# Design review of a minibinder against SsrA-binding protein

The target was SsrA-binding protein from Verrucomicrobiota, the partner of tmRNA in rescuing stalled bacterial ribosomes. The site consisted mainly of strands and loops, where exposed backbone and hydrophobic side chains lay among charged residues.

Target sequence: MERDLVVNRRARRDYHILKTLEAGIVLLGSEVKSLKAGKGSLEGAFAKIENGEAFLYQMNISPYEKAASYALRDPKAPRKLLLHKKEIGELAGTISRQGKTIVPLKLYFRRGKIKVLLGIASGKSKADKREKIKEQETQREISRILKQRR

Starting binder, 91 residues: DSSEVVKDVTASQTDDDYSQEDTLYKSGRAVVTFYNPDDSVAKRFEYDGADPSTSILTADDNGDGTFDIYLSDPNDYRKKEKIATYDINDQ

Predicted starting complex, target first:
């Protein structure tokens, strides 16, 4: 069954998500342990198609403290995404022709395997982003700030 | 030589739910295991000559039931060397 490991909290605030696509991901065993321990972040992450391959940039996976140094890599190392070649071609065309970007929406377990949900996305205008953030802040301030702030 | 595992890698393909697990040993021996969707072993491939200080194993799905296996730099996947192709249906 599906279980979320990392959710990109800002993606839907910052982008209109036009389409989603599931990808596999190449991970070190130490990184899987870190993700299960809640040590992953997709904030600021993006994907690109380069030379017929898909890569996820700026995902942070904090090191699992008990892993030996040889079992680690840079917490923000680029990670290879696994897609069928036809999917890579479609994404490359969409990005090139339409100026879209690819953002990771979440990492999750599906049938015991770690997958990445990618969103093909267009940026929201600055006015739209200010309006939505302002609404969220206003609602929180009126309704819940007194309970959440100590 | 050394049966000490110095690095492992996991990956899952998007369709058919095939997955792989790669194990690199201090000796330079590398083992790639592909798993069926029910987690039974579909194929195991061994390679000798990997440098675990600078490499991981990766597999690229060609979309026709074959996979290309590479020794890859974990920090720059464009630095890779193809070492095998295997057909998951030639079991």
């Amino acid at each position: 069954m599906e279980r979320d490991l990392v959710v990109n909290r800002r993606a839907r605030r910052d982008y209109h998500i036009l389409k989603t696509l599931e990808a596999g991901i190449v991970l070190l065993g130490s990184e899987v342990k870190s993700l299960k321990a809640g040590k992953g972040s997709l904030e600021g992450a993006f994907a690109k198609i380069e030379n017929g391959e898909a890569f996820l940039y700026q995902m942070n996976i904090s090191p699992y403290e008990k892993a030996a140094s040889y079992a680690l890599r840079d917490p923000k190392a680029p990670r290879k995404l696994l897609l069928h070649k036809k999917e890579i071609g479609e994404l490359a065309g969409t990005i090139s022709r339409q100026g879209k970007t690819i953002v990771p929406l979440k990492l999750y377990f599906r049938r015991g395997k770690i997958k990445v949900l990618l969103g093909i996305a267009s940026g929201k205008s600055k006015a739209d982003k200010r309006e939505k953030i302002k609404e969220q802040e206003t609602q929180r301030e009126i309704s819940r700030i007194l309970k959440q702030r100590r | 030589d050394s049966s000490e595992v110095v690095k492992d890698v996991t990956a899952s393909q998007t369709d058919d739910d095939y997955s792989q697990e790669d194990t690199l040993y201090k000796s330079g021996r590398a083992v790639v295991t592909f798993y069926n969707p029910d987690d039974s072993v579909a194929k195991r491939f061994e390679y000798d000559g990997a440098d675990p200080s600078t490499s991981i194993l990766t597999a690229d799905d060609n979309g026709d039931g074959t996979f290309d296996i590479y020794l890859s730099d974990p920090n720059d996947y464009r630095k890779k060397e193809k070492i095998a192709t295997y057909d998951i249906n030639d079991q």

All structures were computed, as was every judgment that a mutation strengthened, weakened or maintained binding; nothing was measured.

In the starting model, the binder's first strand paired with the target through backbone hydrogen bonds, from binder D8 to target G29 and from binder T10 to target L27. The following loop reached target H84, and a later loop placed binder Y77 against target F55. Each mutant was made from the running best, initially the starting design, and compared with it. All mutations were in the binder.

1. T14E/D61Y/Y77S changed two loops and the fifth strand. Binder T14 had rested on target L83 and hydrogen-bonded to H84, while binder D61 had grazed target H84 and K85. Binder Y77 had lain against target F55, R79 and K80, with a hydrogen bond to R73. The mutant ranked about level with the start, which remained the running best. E14 and S77 made only faint contacts and Y61 none that lasted, while binder I56 gained contact with target L28. The contacts did not explain why these losses cost so little.

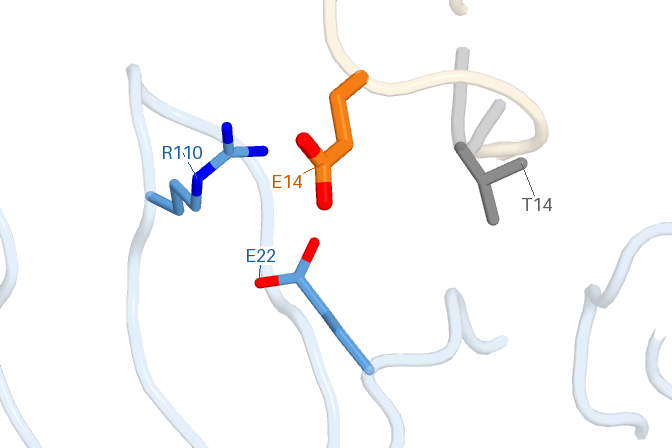
T14E near target E22 and R110, with the old side chain in gray, the new one in orange and target residues in blue. Only one of the repeated predictions is pictured each time, with dashes for its possible hydrogen bonds; the discussion ignores those that don't recur across predictions.

2. E4F/D17E/P74W altered three loop residues. Binder E4 had brushed target Y70, binder D17 had no stable partner, and the backbone of binder P74 had hydrogen-bonded to target R73. The combination was computed to be neutral and was not kept. W74 lay against target L28 and R73, and the binder adopted a different pose. Burial of the large indole ring may have offset whatever the rearrangement cost.

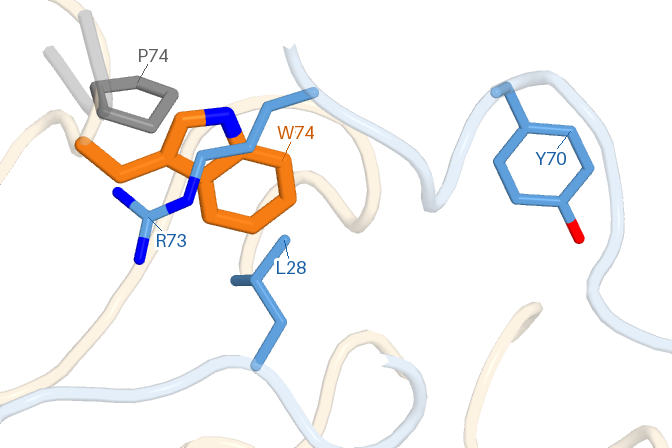
P74W with target L28, Y70 and R73.

3. E4F/D39L repeated the mutation beside target Y70 and replaced binder D39, a loop residue that had formed a salt bridge with target K113. This mutant ranked far lower than the start. The binder could no longer be placed reliably on the target. Since E4F had been tolerated in mutant 2, the likelier cause was D39L, which removed a countercharge to the lysine, although it was not tested alone.

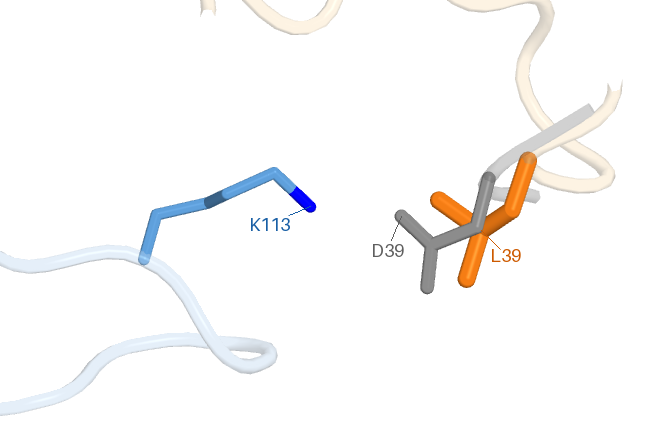
D39L beside target K113.

4. E4W/D8N paired another aromatic at binder E4, lightly in touch with target Y70, with a first-strand mutation. Besides its backbone pairing, binder D8 had made a further hydrogen bond to the backbone of target G29. The pair was computed to be strongly unfavorable. No trustworthy complex emerged, so there were no new contacts to interpret. Asparagine keeps aspartate's shape without its charge, which may have mattered, but the bulky tryptophan could also have been responsible.

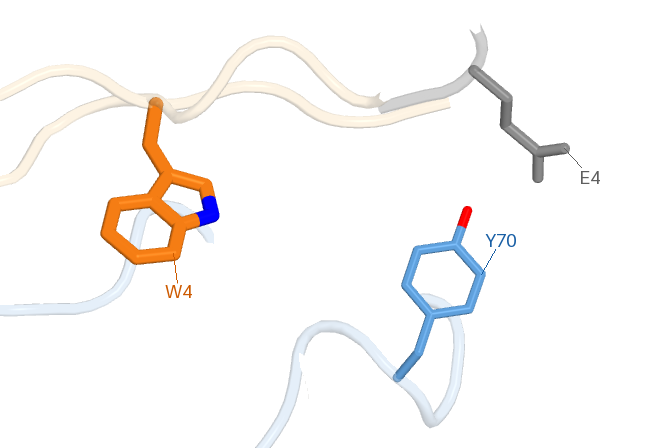
E4W beside target Y70.

5. V9A/Y77F shortened binder V9, a first-strand residue that had skimmed target V26, L27 and L28, and removed the hydroxyl from binder Y77, the partner of target F55, R73, R79 and K80. The ranking was essentially unchanged, and the start was retained. Binder A9 and I56 settled against target L28, while F77 kept only target F55. As in mutant 1, the tyrosine's hydrogen bond appeared dispensable.

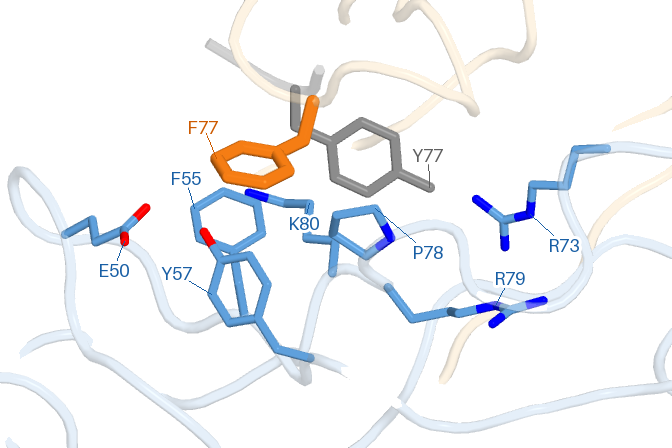
Y77F among target residues including F55, R73, R79 and K80.

6. A11V/D15E/Y77V again replaced the tyrosine on target F55. It also changed binder A11, which had sat against target V26 from the first strand, and binder D15, a loop residue hydrogen-bonded to target H84. Predicted binding stayed about the same, and none of the three was carried forward. V11 met target G24, K113 and K115, E15 scarcely reached target H84, and V77 contacted target F55 and K80. Binder R78 picked up target F55 and Y57, perhaps compensating for hydrogen bonds lost elsewhere.

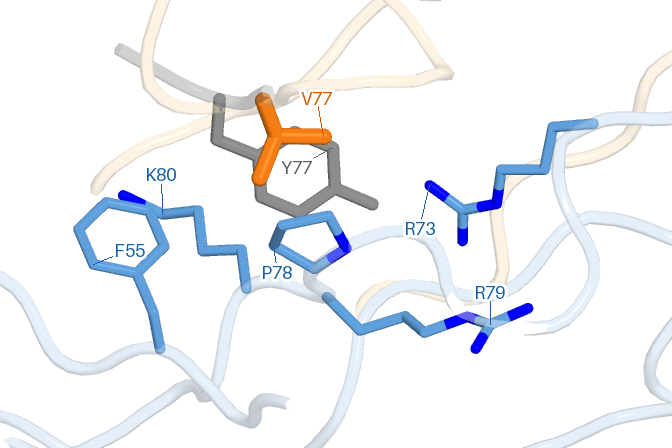
Y77V with target F55, R73, P78, R79 and K80.

7. V6R/A11R put arginines into the first strand, where binder V6 had touched target Y70 and binder A11 had touched target V26. The mutant ranked alongside the start without displacing it. Both arginines made only glancing contacts, and the backbone pairing of binder D8 and T10 was lost. New contacts from binder P74 and N75 to target L72 may have made up the difference.

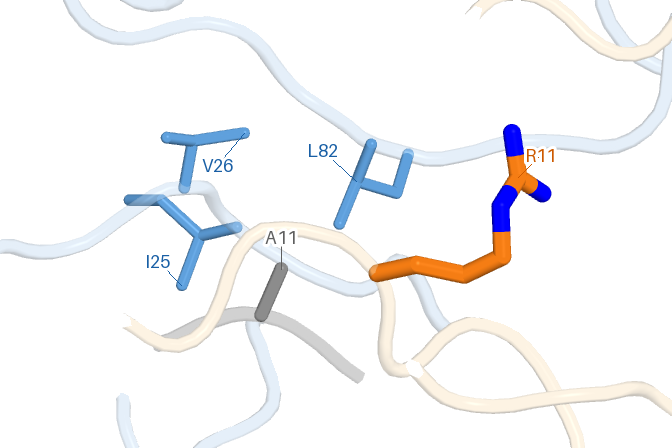
A11R near target I25, V26 and L82.

8. V5E/T10M changed binder V5, a loop residue with no lasting target contact, and binder T10, which had paired with the backbone of target L27. The result was computed to be unfavorable. E5 found no partner, and M10 leaned on target L28 without the backbone bond. Threonine's branched side chain favors strands, so methionine may have loosened this edge. However, mutant 7 had lost the same bond without penalty, and V5E could have contributed.

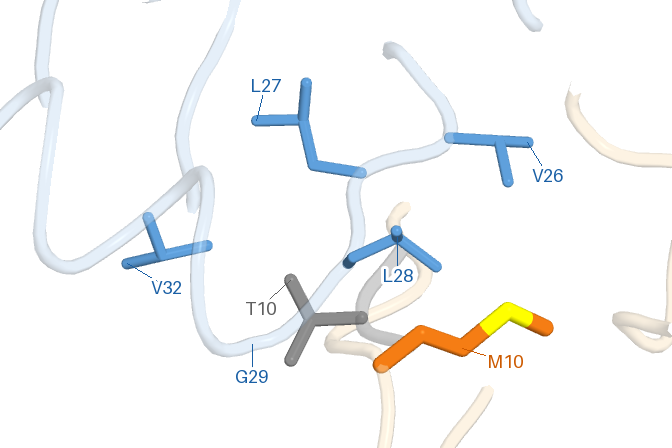
T10M with target V26, L27, L28, G29 and V32.

9. S53Q/Y77P altered two loops. Binder S53 had made no regular contact, whereas binder Y77 had spanned target F55, R73, R79 and K80. This mutant ranked higher and became the running best. Q53 grazed target Y70, P77 fitted against target F55 and P78, and binder R78 gained a salt bridge to target E50 and contact with F55. Serine, phenylalanine and valine at binder position 77 had all appeared in neutral mutants, so proline's rigidity may have helped by positioning the neighboring arginine. Its effect was not separated from that of S53Q.

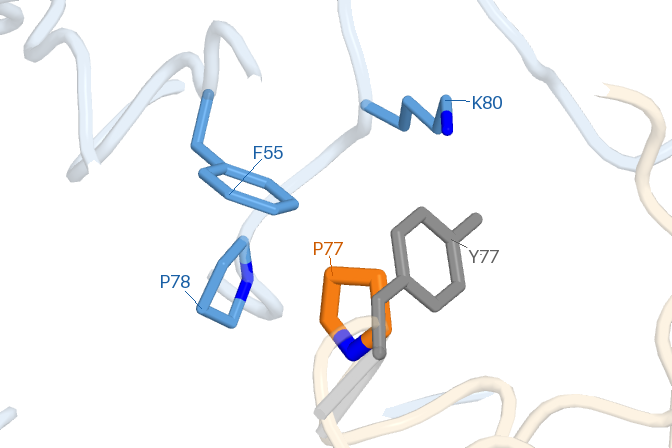
Y77P with target F55, P78 and K80.

10. D8N/V9F returned to the first strand, where binder D8 had paired with target G29 and binder V9 had loosely touched target V26 through G29. It ranked lower than the running best. The binder shifted, bringing N8 onto target V26 and F9 onto target L27 and K113. The backbone pairing at binder positions 8 and 10 disappeared, along with the packing of binder A11 and S12. The phenyl ring may have been too large for the original alignment, although D8N had now appeared in two unfavorable mutants.

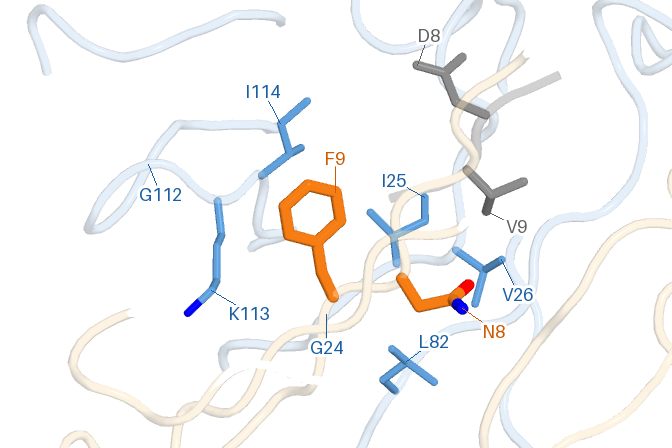
D8N and V9F among target residues including I25, V26, L82 and K113.

11. Q13Y/K80R changed binder Q13, a loop residue whose backbone had hydrogen-bonded to target K115, and binder K80 in the seventh strand. That lysine had formed a salt bridge with target E53 while lying near the target's own K80. The pair was computed to be favorable, and both mutations were carried forward. Y13 kept the backbone bond and added packing against target L82. R80 kept the salt bridge and also lay against target E53, though the like charge remained nearby. Either side chain could have helped by adding contact area while preserving a polar interaction.

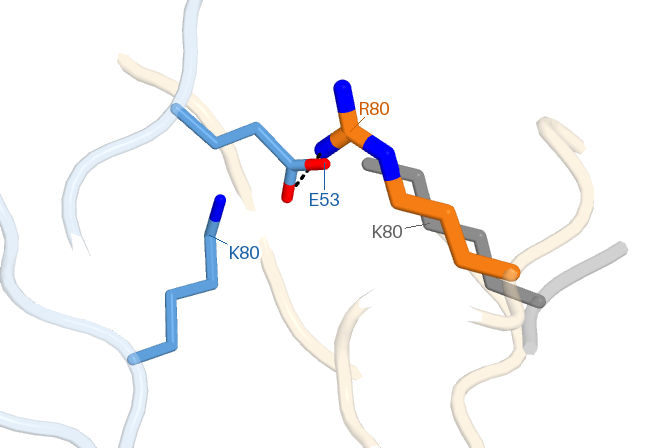
Binder mutation K80R with target E53 and K80.

12. P52S/R78G replaced two loop residues. Binder P52 had rested against target Y70, and binder R78 had lain on target F55 while hydrogen-bonding to Y57. The mutant ranked lower and was set aside. S52 had no persistent contact, and G78 only brushed target E53 and F55. Lost packing against both aromatic patches was a plausible cause, possibly compounded by more flexible loops.

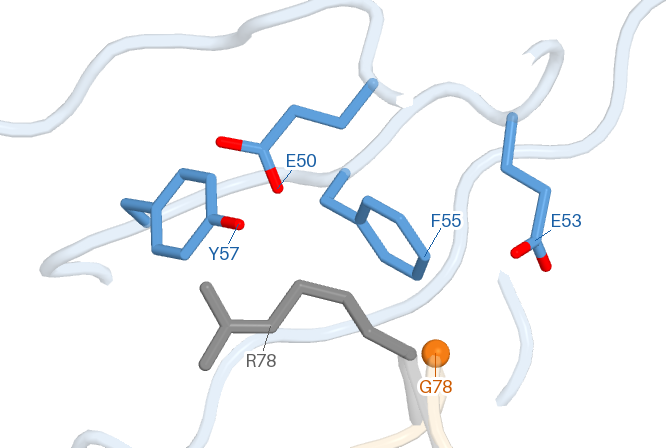
R78G with target E50, E53, F55 and Y57.

13. P52E/D61T changed the same proline on target Y70 together with binder D61, which in the running best had touched and hydrogen-bonded to target H84. These mutations were computed to be highly unfavorable. The binder's placement was too uncertain for contacts to be assigned. Both mutants lacking binder P52 had fallen, suggesting a role for its ring. Losing the histidine contact may also have mattered, since D61Y had been tolerated in a design where that contact was marginal.

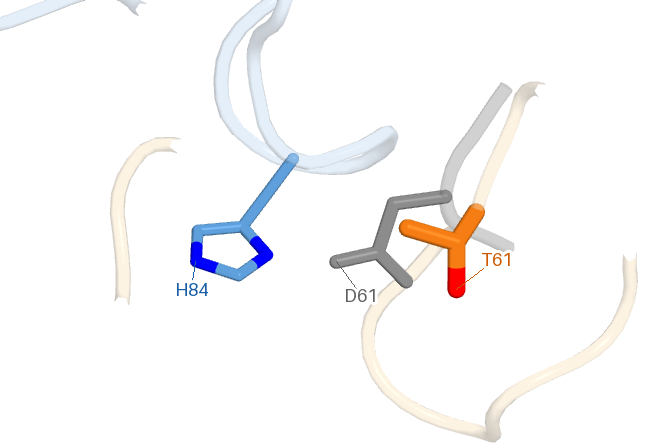
D61T beside target H84.

14. T14P/D60T/P74I involved three parts of the interface. Binder T14 had contacted target A23 and L83 and hydrogen-bonded to H84. Binder D60, in the fifth strand, had formed a salt bridge with target K80 but sat near the like charge of target E53. Binder P74 had made a backbone hydrogen bond to target R73. The mutant ranked higher and took over as the running best. P14 nestled against target L82, L83 and H84, and T60 hydrogen-bonded to both target E53 and K80. I74 kept the backbone bond while adding packing against target L28 and R73. Relief of charge repulsion and added nonpolar contact were both plausible reasons, but no mutation was isolated.

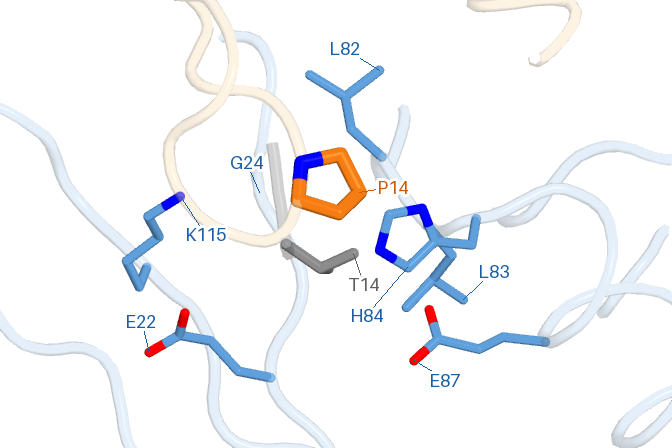
T14P among target residues including L82, L83 and H84.

15. E21P/R78L changed binder E21, a second-strand residue without a stable target partner, and binder R78. The arginine had formed a salt bridge with target E50, lain across target F55 and Y57, and hydrogen-bonded to that tyrosine. The mutant ranked far below the running best. The pose changed, P21 still had no partner, and L78 retained only target F55. Leucine could not replace arginine's polar interactions, consistent with mutant 12, but proline may also have disrupted the binder's strand.

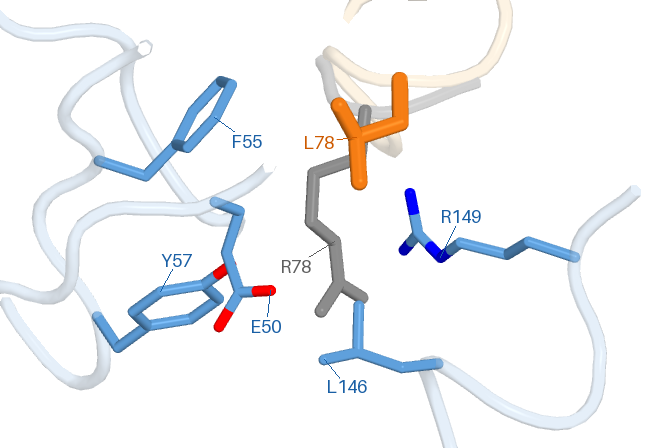
R78L with target E50, F55, Y57, L146 and R149.

16. Y13M/P77T replaced binder Y13, which had touched target L82 and made a backbone bond to K115, and binder P77, which had fitted against target F55, P78 and R79. The change was computed to be very unfavorable. M13 kept both contacts and added target H84, but nearby binder S12 and D15 lost hydrogen bonds to target I114 and H84, respectively. T77 made only slight contacts. The two original rings may each have held a loop in a useful shape, although their contributions could not be separated.

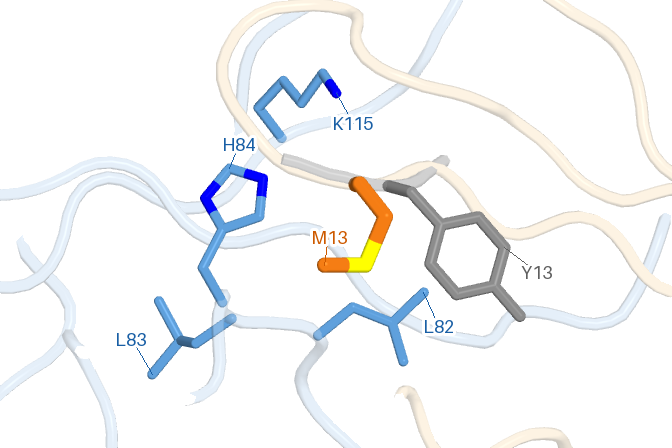
Y13M with target L82, L83, H84 and K115.

The best design overall was mutant 14, which carried Q13Y/T14P/S53Q/D60T/P74I/Y77P/K80R. It ranked far higher than the start, and its interface was predicted with confidence.

Final binder: DSSEVVKDVTASYPDDDYSQEDTLYKSGRAVVTFYNPDDSVAKRFEYDGADPQTSILTATDNGDGTFDIYLSDINDPRKREKIATYDINDQ

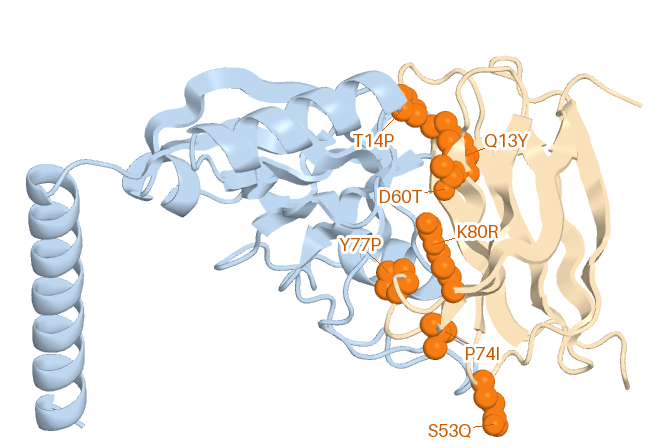
The final complex, with the target in pale blue, the binder in pale orange and side chains that differ from the start as orange spheres.

The predictions favored a binder with a strand paired to target L27 and G29, carrying aspartate at binder position 8, a modest side chain at 9 and threonine at 10. In the next loop, they favored an aromatic residue at 13 and proline at 14 against target L82 through H84, with binder D15 hydrogen-bonding to that histidine. Around target F55, the preferred arrangement was proline at binder 77 followed by an arginine reaching target E50 and Y57. The oppositely charged target pair E53 and K80 suited a neutral hydrogen-bonding residue at binder 60, with arginine at binder 80 engaging the glutamate. Binder P52 and Q53 covered target Y70, and a branched hydrophobe at binder 74 reached target L28.

Because mutations always came in groups, these preferences were inferences about individual positions. The predictions disfavored combinations that put phenylalanine or methionine at binder 9 or 10, placed proline in the second strand, neutralized binder D8 or D39, or gave up binder P52, P77 or R78.